# Mutating a nanobody against methane monooxygenase regulatory protein B

The target is regulatory protein B of methane monooxygenase from Methylosinus trichosporium: SSAHNAYNAGIMQKTGKAFADEFFAEENQVVHESNAVVLVLMKSDEIDAIIEDIVLKGGKAKNPSIVVEDKAGFWWIKADGAIEIDAAEAGELLGKPFSVYDLLINVSSTVGRAYTLGTKFTITSELMGLDRALTDI

The starting nanobody is: DVQLVESGGGLVQPGGSLRLSCVASGFTVSSYRVGWVRQAPGKGLEWVSDIKPDGTASYADSVKGRFAISRDNAKNTLYLQMNRLKPEDTAVYYCARHSDFLGISLGDYFHIAGQGTQVTVSS

The two are predicted to dock like this:
């Protein structure tokens, strides 16, 4: 897209909702206008392991709405509410130090609001109040 | 590497005031959009206020006119003055930094590294 190299909070928020609606509808998913989140990660040996063990096992147990799709060189993680990935858990899985920044260098795109609390990276639809502030950008 | 340490919370009666502090290390507070989010018991995170590098402050509707965000660049510290507190303001308050990653914006990315500070507004 015309904004594929850079995205600020206001532009991503506006296009992110529209993108999520189109993305979920195209994939024949139930789309919740205020609840949909997407995290797109570039494939790698490390990310593949994280998808298999952390996202699809631990994450889906906590949030059954999680769907992961294989689209060429990318993993598309879709969910209602939130997607969480704990970098400390990833480090244990991989047997080496792994920080949130090691995860972030593989992020291609997001729909929703991102934050890190400690070692846990979250994409959420529910960071209340900020949606209203960002629509003024 | 990035550290954010919140303090100043406590128990206060409705109508009271508190001033929260957030001491930052690993980055310069004035160089980033920084602010406050809160989490009430059993609820998700709620954005409260932030301040841009140019000094422009923004507030959630629920706190506008009652809370004031500020910073002290010499102490690398962010503040939240909370006045006319209500029971609805009861929450753990975290300071947060908006971050660019690899020089490319990830949209709304906030780094919340601290433990938070508890604010309880009760009779």
């Amino acid at each position: 897209s015309s904004a594929h190299n850079a995205y600020n909070a206001g532009i991503m928020q506006k296009t992110g909702k529209a993108f999520a609606d189109e993305f979920f509808a195209e994939e024949n998913q139930v789309v919740h206008e205020s609840n949909a989140v997407v995290l797109v990660l570039m494939k790698s040996d490390e990310i593949d392991a994280i998808i298999e063990d952390i996202v699809l096992k631990g994450g889906k147990a906590k949030n059954p709405s999680i769907v992961v799709e294989d689209k060429a060189g990318f993993w598309w993680i879709k969910a209602d509410g939130a997607i969480e990935i704990d970098a400390a858990e990833a480090g244990e899985l991989l047997g080496k130090p792994f920080s949130v920044y090691d995860l972030l260098i593989n992020v291609s795109s997001t729909v929703g609001r991102a934050y890190t609390l400690g070692t846990k990276f979250t994409i959420t639809s529910e960071l209340m109040g900020l949606d209203r502030a960002l629509t003024d950008i | 590497d990035v550290q954010l340490v919140e303090s100043g919370g406590g128990l206060v009666q409705p109508g009271g005031s508190l001033r929260l502090s957030c001491v930052a290390s690993g980055f310069t507070v004035s160089s980033y959009r920084v602010g406050w989010v809160r989490q009430a018991p059993g609820k998700g995170l709620e954005w409260v206020s932030d301040i841009k590098p140019d000094g422009t402050a923004s507030y959630a509707d629920s706190v506008k006119g009652r809370f004031a965000i500020s910073r002290d660049n010499a102490k690398n510290t962010l503040y939240l003055q909370m006045n006319r507190l209500k029971p609805e303001d009861t929450a753990v308050y975290y300071c947060a930094r908006h971050s660019d990653f690899l020089g490319i914006s990830l949209g709304d990315y906030f780094h919340i590294a601290g433990q938070g500070t508890q604010v309880t507004v009760s009779s």

The site on the target includes a strand from Ala114 to Leu117, nearby Phe121, a helix carrying Leu104, and the C-terminal stretch from Leu127 to Ile137, where hydrophobic and charged residues mix. Numbering is sequential along each chain and follows no antibody scheme.

All structures here are predicted, and each mutation's effect is judged from those predictions, with nothing measured. Each candidate is made from the best nanobody so far, called the reference, and compared with it.

## G107I + H111E

With G107I + H111E, both in CDR3, predicted affinity increases, and this candidate becomes the reference. The starting nanobody cannot be placed reliably, so there are no earlier contacts to compare. Glu111 now lies against target Tyr101 and hydrogen-bonds to it, while Ile107 only grazes target Thr110. Replacing glycine may also stiffen the loop, but the two contributions cannot be separated.

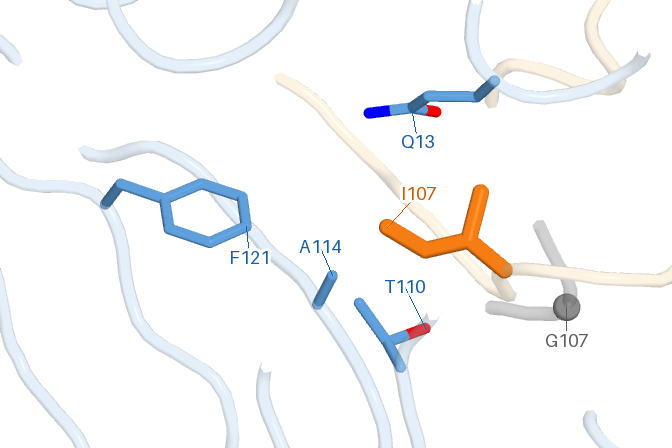
G107I near target Thr110 and Phe121, with the old binder overlaid on the new pose, the old residue gray, the new orange and target residues blue. These views use one predicted model apiece and draw its polar contacts as dashes; some don't hold up in repeat predictions, and the text doesn't count them.

## F101L + L102P

F101L + L102P ranks higher and is carried forward. Neither original residue has a consistent partner. Leu101 now meets target Tyr101, while Pro102 still has none and may act through loop shape. The pose shifts, bringing framework Trp47 and Ala60 onto target Leu127 and Gly129, so the benefit could lie partly outside CDR3.

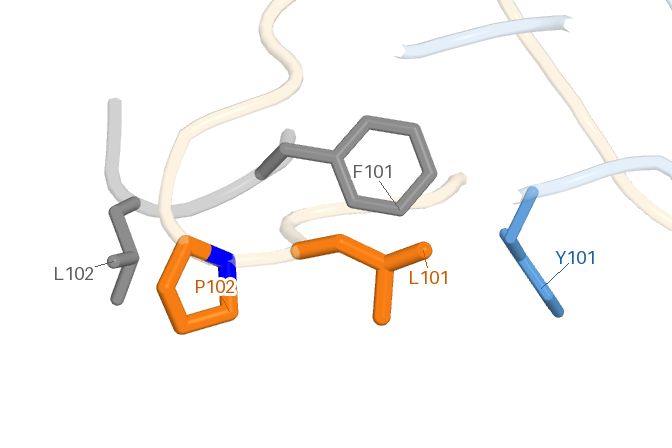
F101L + L102P beside target Tyr101.

## L101F + L106F

L101F + L106F leaves predicted affinity about the same, and the reference stands. Phe101 adds target Leu104 and Ile105 to the Tyr101 contact, and Phe106 adds target Thr110 and Ala114 to Phe121. However, the nanobody shifts and its Ala60 leaves target Gly129, so gains and losses may cancel.

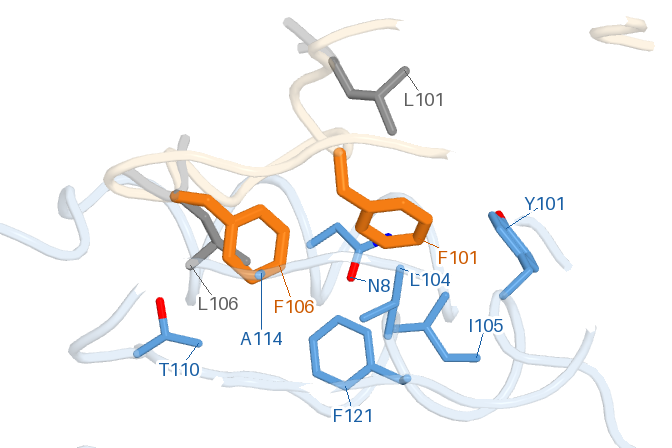
L101F + L106F with target Tyr101, Leu104, Ala114 and Phe121.

## S105P + L106F

The S105P + L106F candidate is expected to be a weaker binder and is set aside. In the reference, Ser105 makes a backbone hydrogen bond to target Asn8, and Leu106 rests on target Phe121. The mutant adopts a different pose, with both new residues against the target segment from Thr15 to Phe19. Proline may restrict the loop to a less suitable shape, despite the many new contacts.

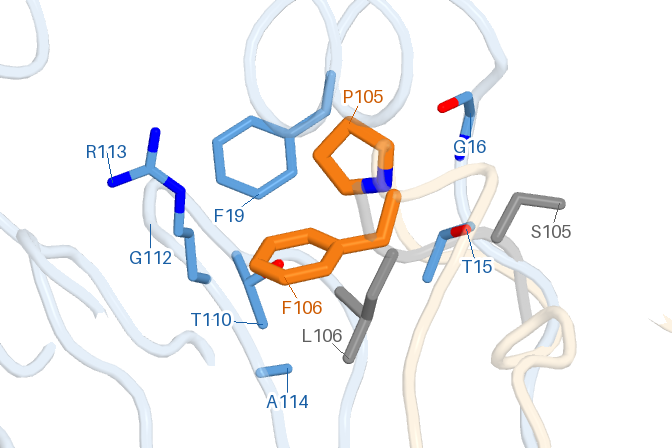
S105P + L106F with target Thr15, Gly16, Phe19 and Thr110.

## R33K + L101F

R33K + L101F ranks level with the reference and is not kept. Lysine preserves the positive charge at CDR1 position 33, so any repulsion from nearby target Arg132 probably persists. Phe101 again extends from target Tyr101 to Leu104 and Ile105, but binder Phe110 loses target Tyr115 and Leu127, perhaps offsetting the gain.

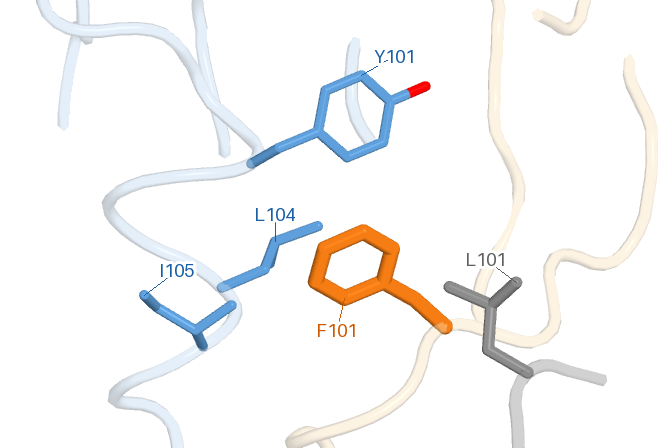
L101F beside target Tyr101, Leu104 and Ile105.

## V29F + L106F

The calculation favors V29F + L106F, which becomes the reference. Position 29 in CDR1 makes no lasting target contact as either residue. Phe106 trades target Phe121 for Ala3, His4, Ala9 and Ile137, while binder Leu101 moves onto target Phe121 and binder Pro102 onto target Leu104. Since L106F brings no improvement in its earlier pairings, an indirect effect of Phe29 is plausible, though unproven.

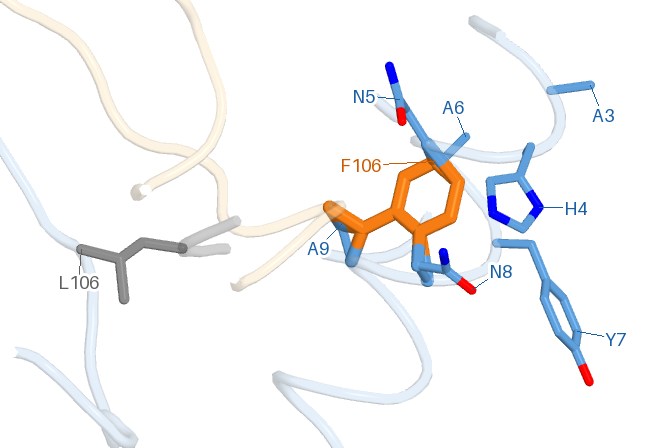
L106F beside the target segment from Ala3 to Ala9.

## L101F + S105N

Predicted affinity holds steady with L101F + S105N, so the reference stays. Unlike the unengaged serine, Asn105 touches target Phe23 and hydrogen-bonds to Glu27. Phe101 keeps target Leu104 and swaps Phe121 for Ile105. The shifted pose also loses the salt bridge from binder Asp108 to target Arg132, which may balance the new polar contacts.

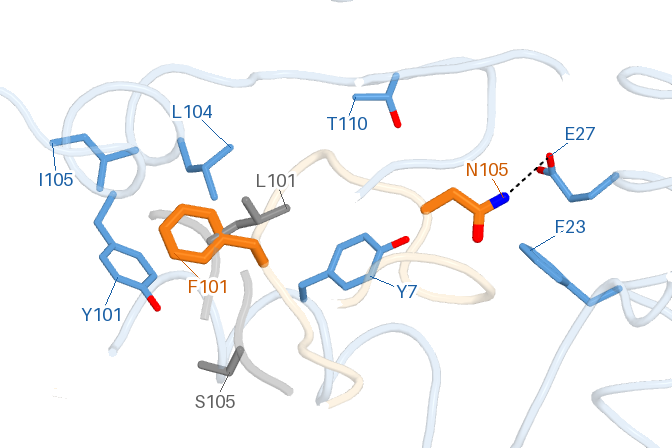
L101F + S105N with target Phe23, Glu27, Leu104 and Ile105.

## L101F + I107G

L101F + I107G is neither favored nor disfavored by the calculation, and is not adopted. Restoring glycine removes the contact of Ile107 with target Gln13 and leaves only a light touch on target Leu134 and Thr135. Phe101 again sits on target Leu104 and Ile105. The isoleucine appears dispensable here, unless Phe101 compensates for it.

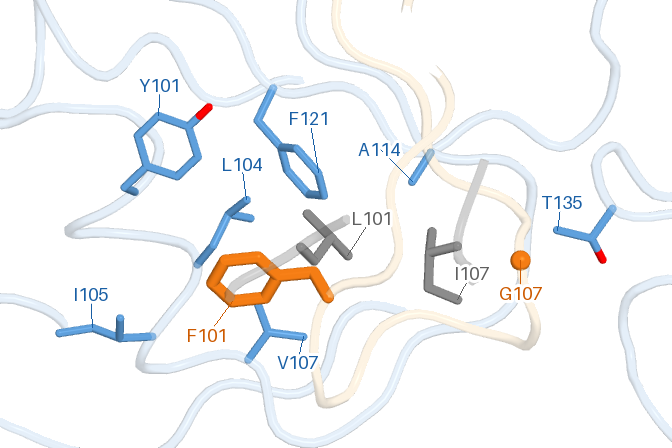
L101F + I107G with target Leu104, Ile105, Phe121 and Thr135.

## S58D + S105V

S58D + S105V ties with the reference, which is retained. Neither serine has a stable partner. Asp58, at the edge of CDR2, forms a salt bridge with target Arg132, and the Val105 backbone hydrogen-bonds to target Thr110. Meanwhile binder Leu101, Pro102 and Phe110 lose hydrophobic contacts. Polar pairs must shed water to form, and may only just repay that lost packing.

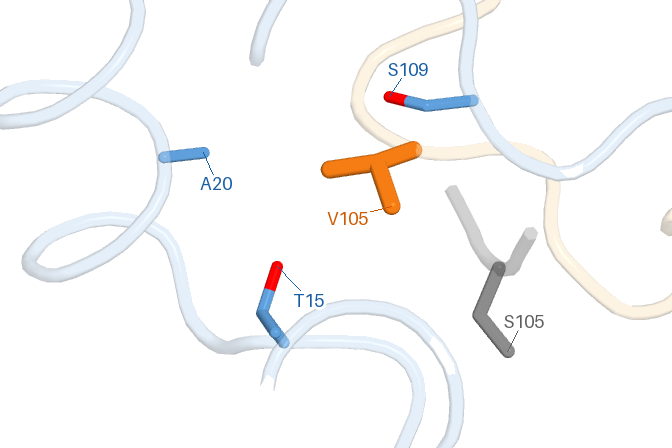
S105V with target Thr15, Ala20 and Ser109.

## F110M + E111Y

F110M + E111Y is expected to give a stronger binder and becomes the reference. Met110 keeps what phenylalanine has: backbone hydrogen bonds with target Ala114 and Thr116, and packing against Tyr115 and Leu127. Tyr111 gives up the glutamate's hydrogen bond to target Tyr101 and lies on Thr116. Flexible methionine may fit more comfortably, or tyrosine may cover the strand better; the pair does not tell us which.

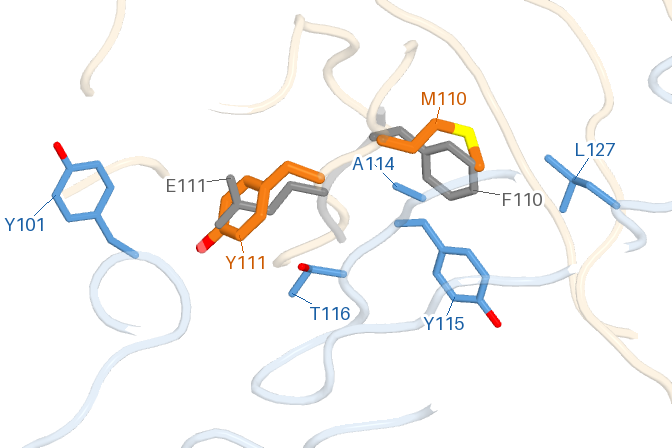
F110M + E111Y with target Tyr101, Ala114, Tyr115, Thr116 and Leu127.

## Y109D + M110F

Predicted affinity decreases sharply with Y109D + M110F, and both mutations are dropped. Tyr109 spans target Leu104, Ala114, Tyr115, Thr116 and Phe121. Asp109 instead pairs with target Arg132 and takes over the backbone bond to Ala114, while Phe110 moves into the tyrosine's patch. The loop seems to slip along the strand, plausibly because aspartate is poorly suited to that hydrophobic surface.

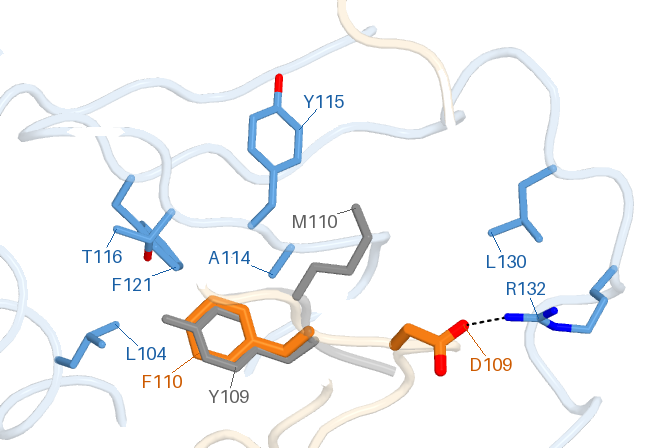
Y109D + M110F with target Leu104, Ala114, Phe121 and Arg132.

## S58A + M110F

S58A + M110F ranks far lower and is discarded. In the reference, Ser58 only brushes target Arg132, whereas Met110 is paired with the target strand. The mutant has no reliable placement, so its contacts cannot explain the drop. Position 110 is the more obvious suspect, but Ala58 could contribute.

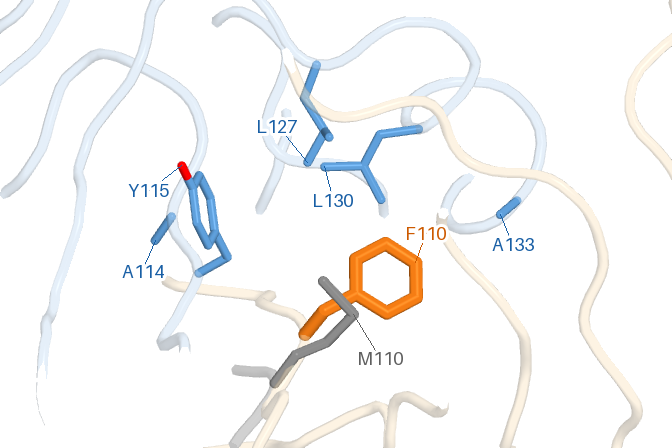
M110F with target Ala114, Tyr115, Leu127 and Leu130.

## S105P + Y109F

The calculation disfavors S105P + Y109F, leaving the reference in place. Phe109 covers the same patch as tyrosine but lacks its hydrogen bond to target Thr116. Pro105 replaces an unengaged serine and scarcely reaches target Asn8, while binder Trp47 comes off target Leu127. Either the missing hydroxyl or the constrained backbone could be responsible.

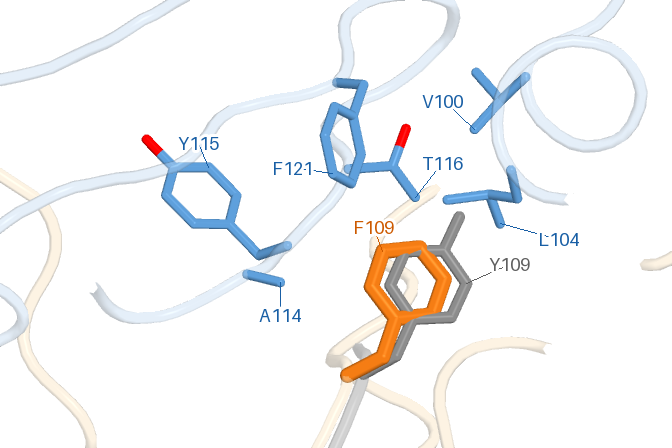
Y109F among target Leu104, Tyr115, Thr116 and Phe121.

## I104N + D108M

With I104N + D108M, the nanobody is expected to be a much weaker binder, and it is not kept. Ile104 rests on target Val107 and Ser108, whereas polar Asn104 makes only glancing contacts. Met108 meets target Leu130 in place of the aspartate's Leu134 and Ile137. Losing a hydrophobic anchor, or a negative charge in the vicinity of target Arg132, may outweigh new salt bridges from binder Arg33 and Lys52 to target Asp136.

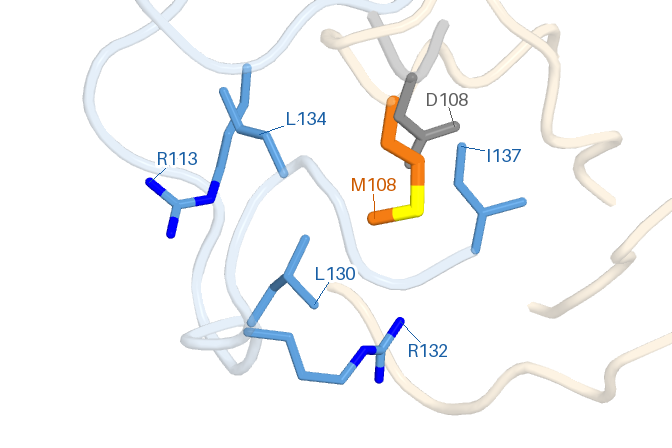
D108M with target Leu130, Arg132, Leu134 and Ile137.

## L101F + M110F

L101F + M110F brings a large decrease in predicted affinity and is rejected. Phe101 moves from target Phe121 to Tyr101 and Leu104. Phe110 keeps the backbone pairing, but its side chain leaves target Tyr115 and Leu127 for Leu130 and Leu134, and binder Leu45 also loses Leu127. L101F is tolerated in earlier pairings, which points tentatively to the loss of methionine.

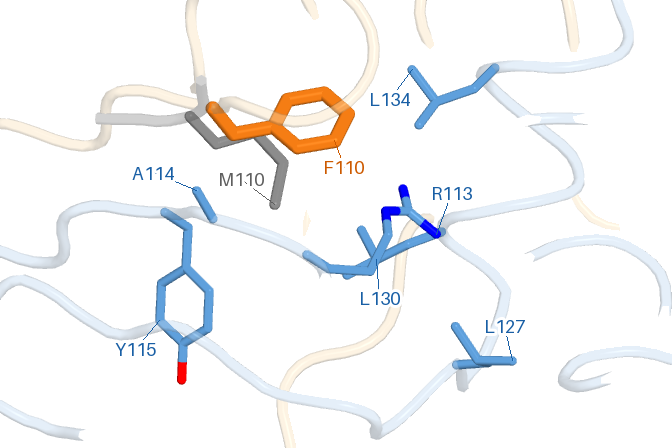
M110F with target Tyr115, Leu127, Leu130 and Leu134.

## K52W + Y109L

K52W + Y109L is strongly disfavored by the calculation and is not carried forward. Leu109 retains much of the tyrosine's patch but loses target Leu104 and the hydrogen bond to Thr116. In CDR2, Trp52 exchanges the lysine's contact with target Ile137 for Met12, Gly16, Lys17 and Ala20. The bulky indole may draw the nanobody out of position, or leucine may underfill the patch.

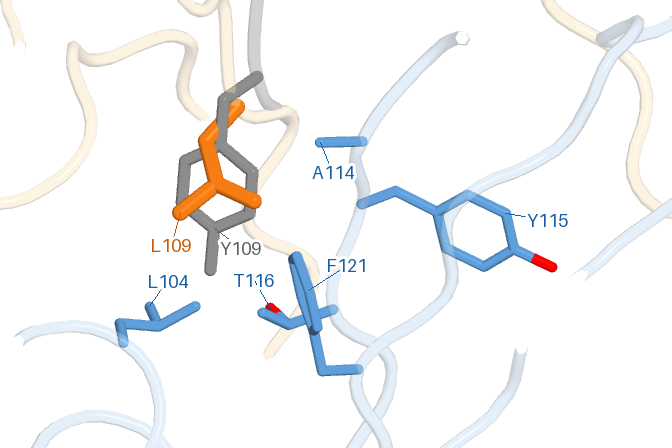
Y109L among target Leu104, Ala114, Tyr115, Thr116 and Phe121.

## What this target wants from a binder

The best design is V29F + F101L + L102P + L106F + G107I + F110M + H111Y. It ranks far higher than the start, although its predicted interface is only moderately confident.

Its sequence is: DVQLVESGGGLVQPGGSLRLSCVASGFTFSSYRVGWVRQAPGKGLEWVSDIKPDGTASYADSVKGRFAISRDNAKNTLYLQMNRLKPEDTAVYYCARHSDLPGISFIDYMYIAGQGTQVTVSS

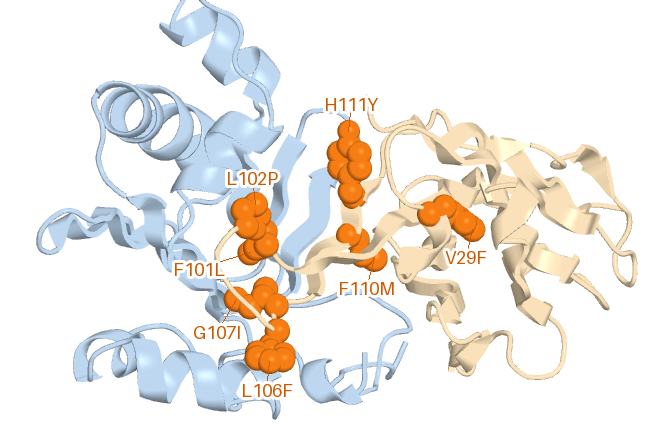
The final complex, with the target pale blue, the binder pale orange and side chains that differ from the start as orange spheres.

The predictions favor a CDR3 that pairs with the target strand, with the backbones of binder Met110 and Ile112 bonding to target Ala114, Thr116 and Gly118. They prefer tyrosine at binder position 109, offering a ring to target Leu104 and Phe121 and a hydrogen bond to Thr116. Methionine at 110 and tyrosine at 111 are favored as a pair.

Around this core, the models favor nonpolar packing. Binder Leu101, Pro102 and Ile104 cover target Phe121, Leu104 and Val107, respectively, while framework Leu45 and Trp47, which are never mutated, meet target Leu127.

The predictions argue against replacing binder Tyr109, restoring Phe110 beside Tyr111, placing proline at 105, or combining Asn104 with Met108, although each warning rests on paired mutations. A larger ring at 101 or an extra peripheral salt bridge brings no clear predicted gain, so keeping the strand pairing and its hydrophobic surroundings appears to matter more than adding contacts.